# Mutating a minibinder against a DUF3833 family protein

The target was a DUF3833 family protein from Rhizobiaceae.

Target sequence: MKIASTALFAASLAASLLSVSSGAFAQSASGMRETVMERFFRGQTTAEGTFRAINGTRRELDIALRGTVTKTGLTLREDIRYNDGQKERKTWHFVRTGPATYSGTREDVIGGTTVRVDGNVVRFNYLVDLDPGPKQDVYRFFDTLTFSRDGKTMSNTAVVWKTILPVARVKIDFRK

Starting binder: MTKEEKLEKLFKELFREKLGMDEEEIDNSIARMREKDAKIFAQYAKELKIIIADANEEAKEILKKYYERLIEIQ

Predicted starting complex, target first:
Amino acid sequence: MKIASTALFAASLAASLLSVSSGAFAQSASGMRETVMERFFRGQTTAEGTFRAINGTRRELDIALRGTVTKTGLTLREDIRYNDGQKERKTWHFVRTGPATYSGTREDVIGGTTVRVDGNVVRFNYLVDLDPGPKQDVYRFFDTLTFSRDGKTMSNTAVVWKTILPVARVKIDFRK
Amino acid sequence: MTKEEKLEKLFKELFREKLGMDEEEIDNSIARMREKDAKIFAQYAKELKIIIADANEEAKEILKKYYERLIEIQ
């Protein structure tokens, strides 16, 4: 298992899904109401988090985020700093697919993800290639985002799987 | 306890101790393990052995105890 050898769970390239041609604005003049994700992530937010792997690896990270709400969804730029000195930028592209759903892509995500909003809880899962190249090192993340009632904080937890077994857990606390 | 129940108890304890999962995360993870329909003892033992080989010294000590329990369940 290679998760301990890198601090970069998201350091791979993935195809971006362009959402502009989806026709979301052609389908509704009034559009859909903003979700808790758009309301929280619009503008600047910050986060701090920890990663715990079953092999004993621990990582800490800080994130500075900028979210842009567009006609078709949400673009969320993440500037990530790890406690081992590594830095990276990842950009989520979330395209609205319904009143409570998005299609999401990110540079290191294989194939994309369906994001489901259920009140103040948002869930999605996705495959991440942690070591791009001929030998893919792929993990599945199961993310849960829980937004506070006052709209000022959010807790993101993720359980990370390698094939048949959870191998890590991520906890990230966000502030607006 | 059945073999399956012993296996699930082992992994619940491991997830709580090493990953710090809360009870909802544990329940969801166990349910997903059941859905794979892969109560394949050899595969769980193989994966844990690989994890142990890559673990730091403190984690190795703990993980070896779980590995020994896993082997005894068979």

All structures and outcomes described here were computed, not measured in an experiment.

## 1. Phe15Gln/Ile50Ala

In the starting binder, Phe15 rested against target Leu165 and Pro166, and Ile50 against target Met1. The mutant underperformed in silico and was dropped. Gln15 kept only the Pro166 contact, and Ala50 had no lasting partner. Lost hydrophobic packing was a plausible cause, though either mutation could have been responsible.

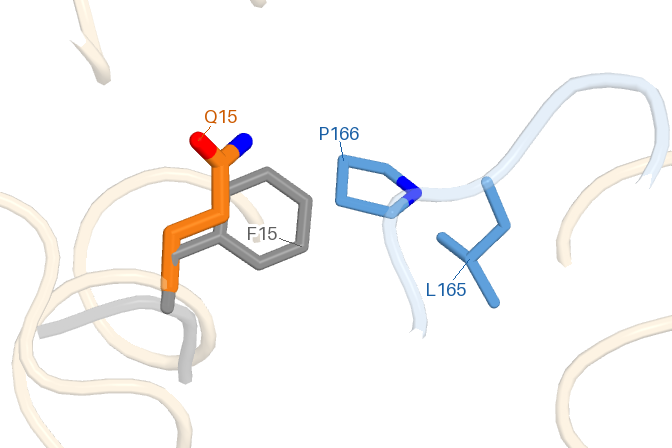
Phe15Gln beside target Leu165 and Pro166, with the old side chain gray, the new one orange and target residues blue. These views use one predicted model apiece and draw its polar contacts as dashes; some don't hold up in repeat predictions, and the text doesn't count them.

## 2. Leu19Gly/Asn56Asp

Binder Leu19 nestled among target Ala53, Ile54 and Pro166 through Ala168, while binder Asn56 hydrogen-bonded to the target backbone at Asn55 and Gly56. The pair was predicted to weaken binding greatly. No reliable binding arrangement emerged, perhaps because glycine removed a side chain bridging two target segments, although Asp56 may have contributed.

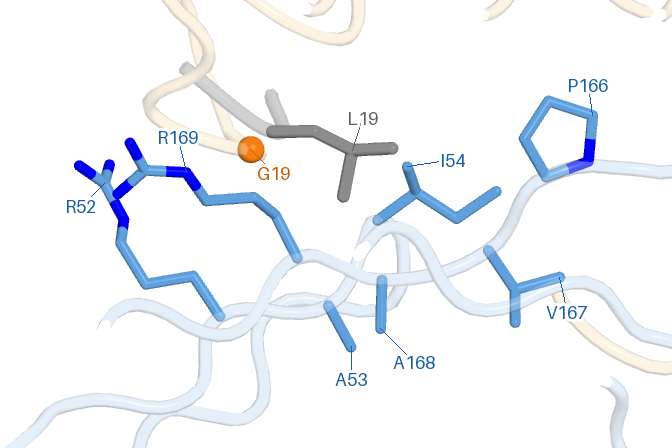
Leu19Gly among target Arg52 through Ile54 and Pro166 through Arg169.

## 3. Gln43Glu/Ala59Ser

Gln43, on binder helix 3, lay against target Ile164, and Ala59, on helix 4, against target Asn55. This mutant came out ahead in the prediction and became the current lead. Glu43 only grazed Ile164, and Ser59 brushed target Ile54 through Gly56, so the contacts did not explain the gain.

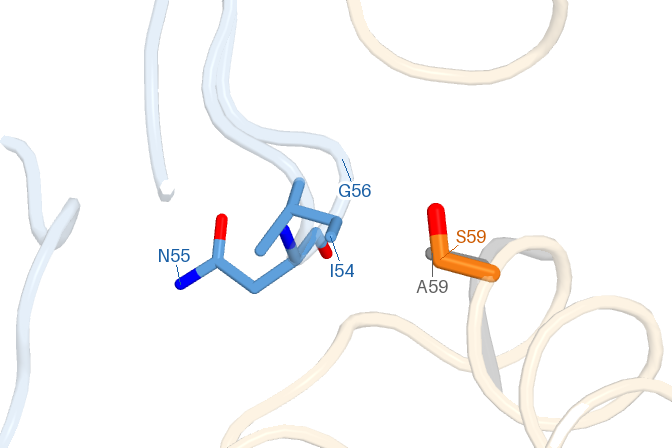
Ala59Ser beside target Ile54, Asn55 and Gly56.

## 4. Met33Ala/Ile51Tyr

Binder Met33 touched target Trp161, and binder Ile51 met target Ile54 and Asn55. The mutant outperformed the current lead in silico, and both mutations were kept. Ala33 fitted against target Trp161 and Ile164, while Tyr51 reached target Met1, Ile54, Leu165 and Val167. A smaller residue on helix 2 and a broad ring on helix 3 may together have improved the fit.

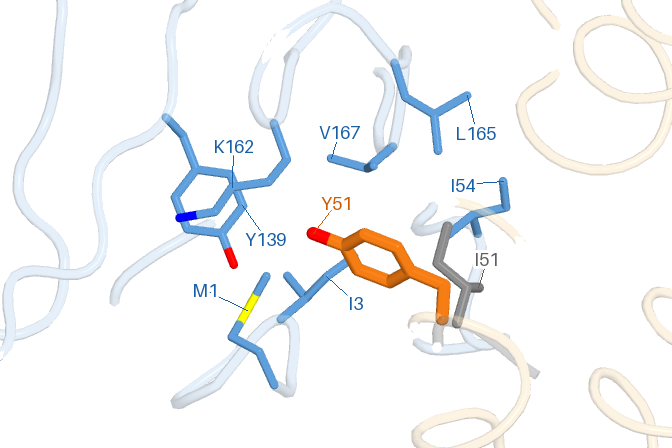
Ile51Tyr with target residues including Met1, Ile54, Leu165 and Val167.

## 5. Tyr44Ile

Tyr44, on binder helix 3, spanned target Ile164, Leu165 and Pro166. Its replacement was predicted to be harmful. Isoleucine reached only Ile164, and binder Phe15 also lost target Leu165. Covering this loop seemed to require the ring's reach as well as hydrophobicity.

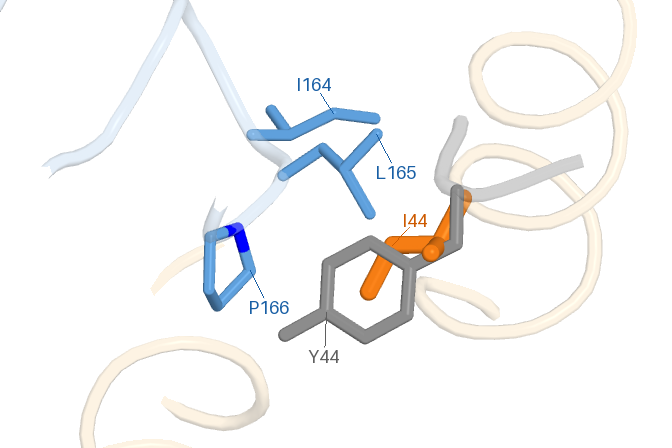
Tyr44Ile against target Ile164, Leu165 and Pro166.

## 6. Ile50Glu

Binder Ile50 by now only skimmed target Met1. Glutamate was expected to enhance affinity and joined the current lead. It made no persistent target contact itself, but binder Glu47 gained a hydrogen bond to the backbone of target Thr163, and binder Lys36 settled against target Trp161. The benefit was probably indirect, with a polar residue suiting the edge of the interface.

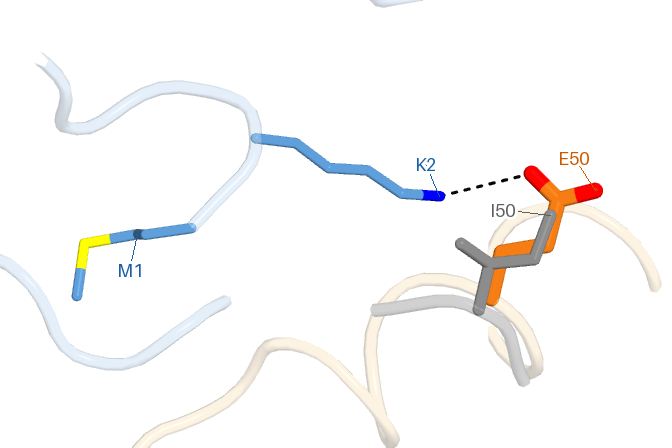
Ile50Glu near target Met1 and Lys2.

## 7. Phe11Ala

Phe11, on binder helix 1, made only glancing contact with target Leu165. The mutant came out far behind in the prediction. Ala11 had no steady partner, and binder Phe15 and Met21 lost target Leu165 and Pro166, respectively. The ring may have braced the binder internally, positioning other residues for contact.

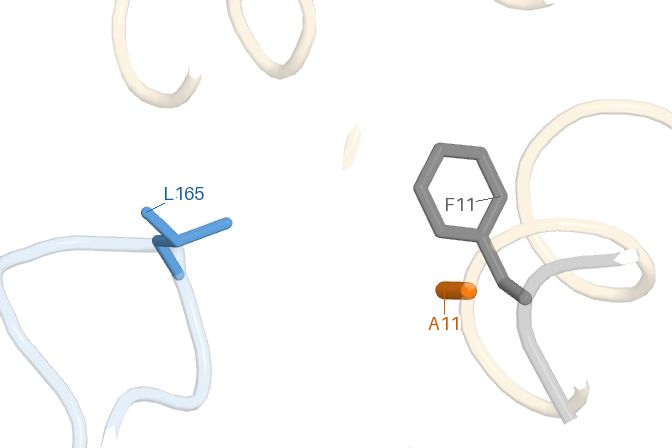
Phe11Ala near target Leu165.

## 8. Met21Leu/Glu50Ile

Met21, in a binder loop, lay across target Val159, Pro166 and Arg169, while binder Glu50 had no regular target partner. The pair was expected to reduce affinity sharply. Leu21 missed Pro166, and Ile50 found no lasting contact. Undoing the favorable Ile50Glu mutation likely explained part of the loss, and branched leucine may have fitted less well than flexible methionine.

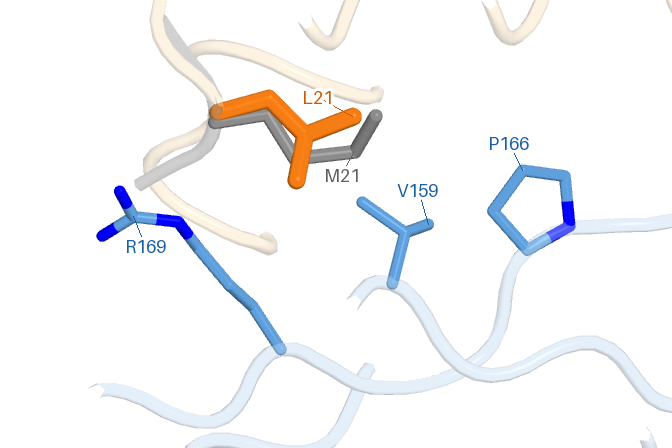
Met21Leu beside target Val159, Pro166 and Arg169.

## 9. Leu19Ile/Glu47Leu

Binder Leu19 bridged the target segments around Ile54 and Val167, and binder Glu47 hydrogen-bonded to the target backbone from Thr163 to Leu165. Together the mutations were predicted to be harmless but no improvement, so the current lead stood. Ile19 retained most of the packing, Leu47 leaned on Thr163 and Leu165 without the hydrogen bonds, and binder Tyr51 gained one to target Asn55. Gains and losses may have balanced.

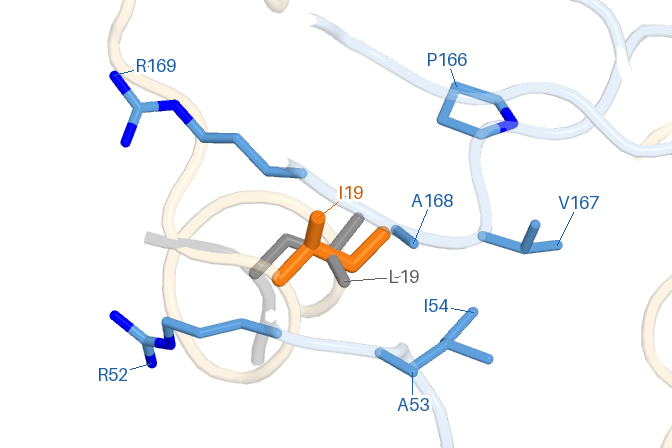
Leu19Ile among target Arg52 through Ile54 and Pro166 through Arg169.

## 10. Phe15Asp/Asp37Leu

Binder Phe15 covered target Leu165 and Pro166, while Asp37, in a binder loop, just reached target Ile164. The mutant underperformed badly in silico and could not be placed reliably on the target. Putting a charge against nonpolar side chains was a likely cause, though Leu37 was never tested separately.

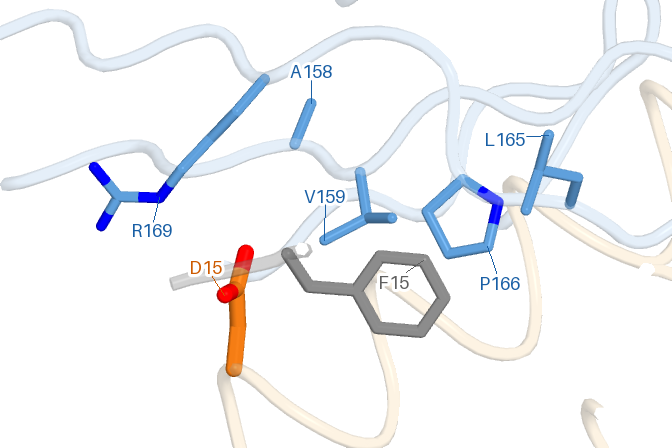
Phe15Asp, laid onto the earlier design's pose, near target Val159, Leu165 and Pro166.

## 11. Asp22Asn/Lys36His

Binder Asp22 lightly touched target Arg169, and binder Lys36 lay along target Trp161 and Ile164. The pair was predicted to weaken binding. Asn22 still brushed Arg169, but His36 lost Trp161 and only grazed Ile164. Losing lysine's long, flexible chain or the negative charge near the arginine could each have mattered.

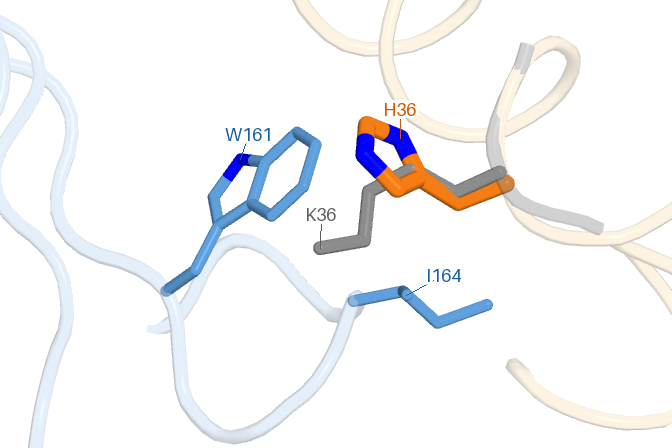
Lys36His beside target Trp161 and Ile164.

## 12. Ser29Glu/Glu47Arg

Binder Ser29 sat at the fringe of target Val159, Trp161 and Pro166, while binder Glu47 held the target backbone from Thr163 to Leu165. This mutant fell far behind in the prediction. Glu29 hydrogen-bonded to Trp161 and touched Val159, but Arg47 kept only packing against Leu165. Arginine's side chain cannot accept hydrogen bonds as glutamate's does, yet mutant 9 had tolerated their loss, so the added positive charge or crowding from Glu29 may have counted for more.

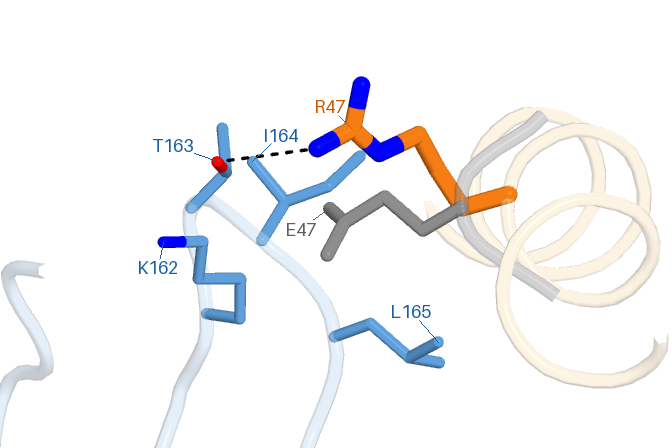
Glu47Arg beside target Lys162 through Leu165.

## 13. Gly20Tyr

Gly20, just after binder helix 1, hydrogen-bonded through its backbone to target Arg169. Tyrosine was predicted to be very harmful, and no dependable complex emerged. The turn probably needed glycine's backbone freedom or lacked room for a ring.

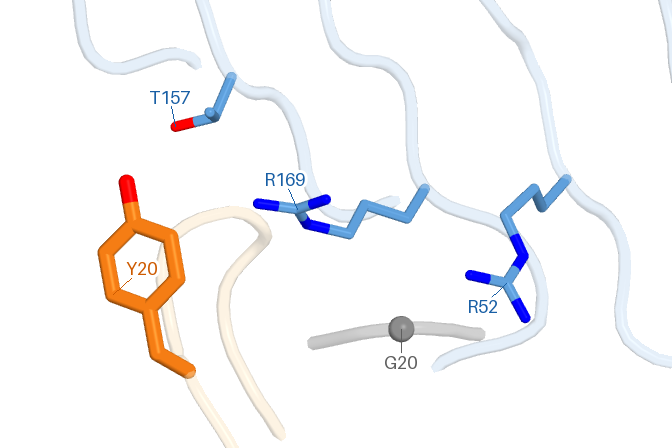
Gly20Tyr, laid onto the earlier design's pose, near target Arg52, Thr157 and Arg169.

## 14. Phe15Arg

This mutation replaced the binder ring that rested on target Leu165 and Pro166. It was expected to reduce affinity greatly, and the binder's placement became uncertain. As a single change, it supported what the glutamine and aspartate mutants had suggested: this nonpolar patch seemed to disfavor polar or charged partners.

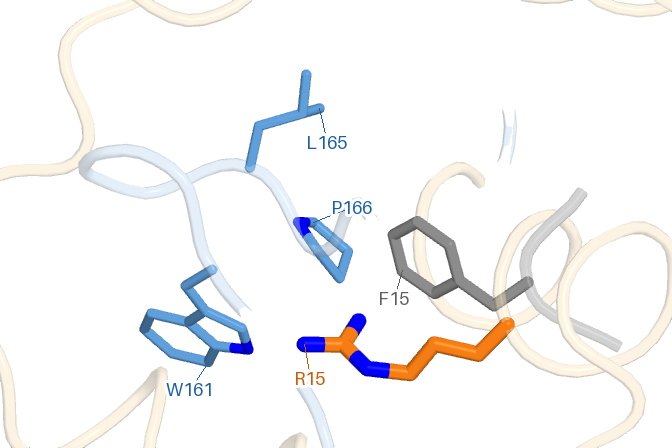
Phe15Arg near target Trp161, Leu165 and Pro166.

## 15. Met21Trp/Glu43Asp

Binder Met21 contacted target Val159, Pro166 and Arg169, and binder Glu43 now leaned on target Ile164. The mutant underperformed by a wide margin in silico, leaving no trustworthy contacts to inspect. Tryptophan may have been too bulky for methionine's space, although the shorter Asp43 could have shared the blame.

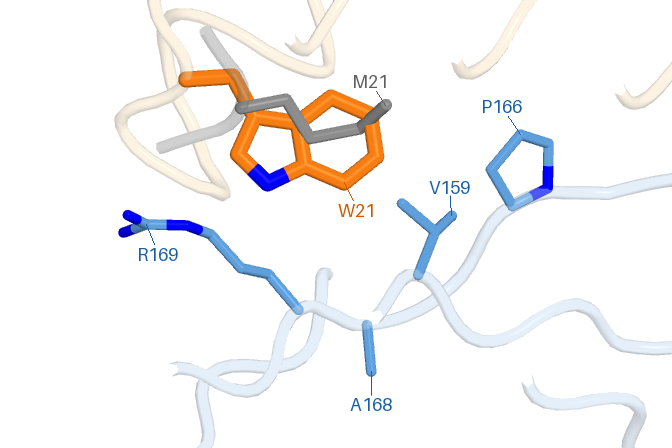
Met21Trp near target Val159, Pro166, Ala168 and Arg169.

## 16. Lys36Tyr

Lys36, on binder helix 2, ran alongside target Trp161 and Ile164. The mutation was predicted to weaken binding severely. Tyr36 touched both residues, but binder Ala33 lost Trp161, and binder Glu47 lost its hydrogen bond to target Thr163. As with histidine, a rigid ring may have fitted less well than a slender chain, here disturbing its neighbors.

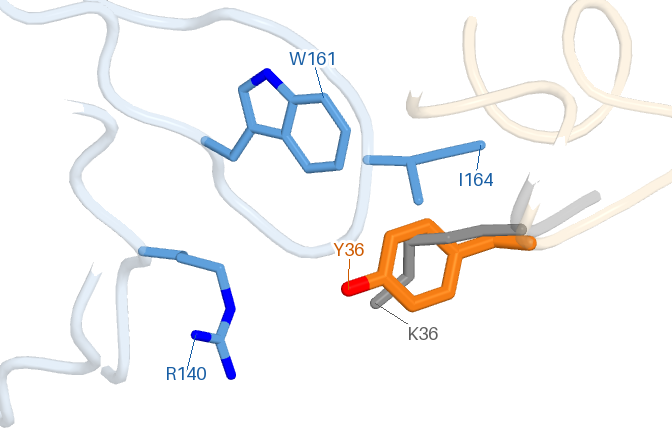
Lys36Tyr with target Arg140, Trp161 and Ile164.

## 17. Leu19Gln/Tyr51Lys

Binder Leu19 and Tyr51 both pressed on target Ile54 and Val167, with the tyrosine also reaching target Ile3 and Lys162. The pair came out far behind in the prediction. The binder adopted a different pose, with Gln19 skimming target Thr114, Arg116 and Asn125, and Lys51 grazing target Leu165. Two strongly polar replacements likely removed the packing that favored the original site.

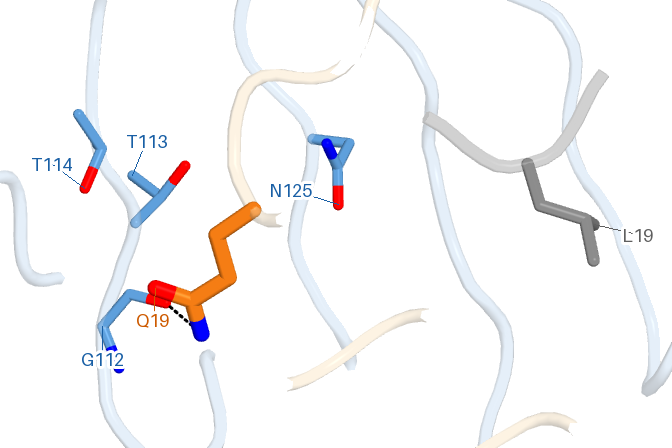
Leu19Gln, with the old binder laid onto the new pose, near target Gly112 through Thr114 and Asn125.

## The final design

The best design was mutant 6, which carried Met33Ala/Gln43Glu/Ile50Glu/Ile51Tyr/Ala59Ser. It far outperformed the starting binder in silico, and its interface was predicted with confidence.

Final binder: MTKEEKLEKLFKELFREKLGMDEEEIDNSIARAREKDAKIFAEYAKELKEYIADANEESKEILKKYYERLIEIQ

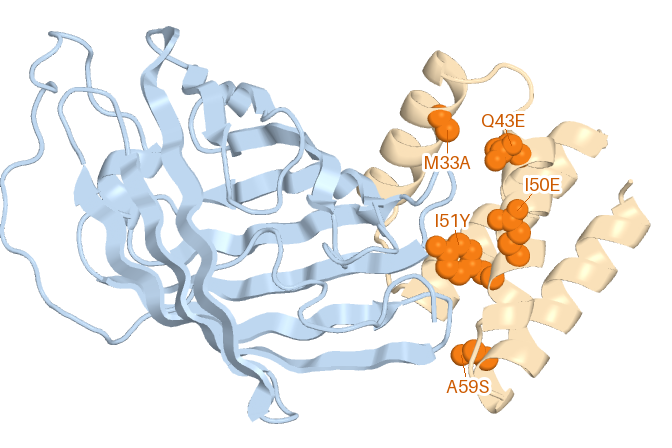
The final complex, with the target pale blue, the binder pale orange and side chains that differ from the start as orange spheres.

## What this target wants from a binder

The predictions favored hydrophobic coverage of target Ile54 and the stretch from Val159 to Ala168. On the binder, that meant aromatic Phe15 and Tyr44 against target Leu165 and Pro166, an aliphatic residue at 19, and probably flexible Met21. Slender Lys36 suited target Trp161 and Ile164, and small Ala33 with broad Tyr51 helped as a pair.

Around that core, the predictions favored Gly20 in the turn beside target Arg169, Phe11 as a likely internal support, and glutamate over isoleucine at binder position 50. Glu43 and Ser59 were favored together, without separate evidence for either. Binder Glu47 hydrogen-bonded to the target loop's backbone, though leucine was tolerated there alongside Leu19Ile.

The predictions argued against polar or charged residues at binder position 15, rings at 20 or 36, and smaller side chains at 11 or 44. Paired mutations also cast doubt on glycine or glutamine at 19, leucine or tryptophan at 21, arginine at 47 and lysine at 51.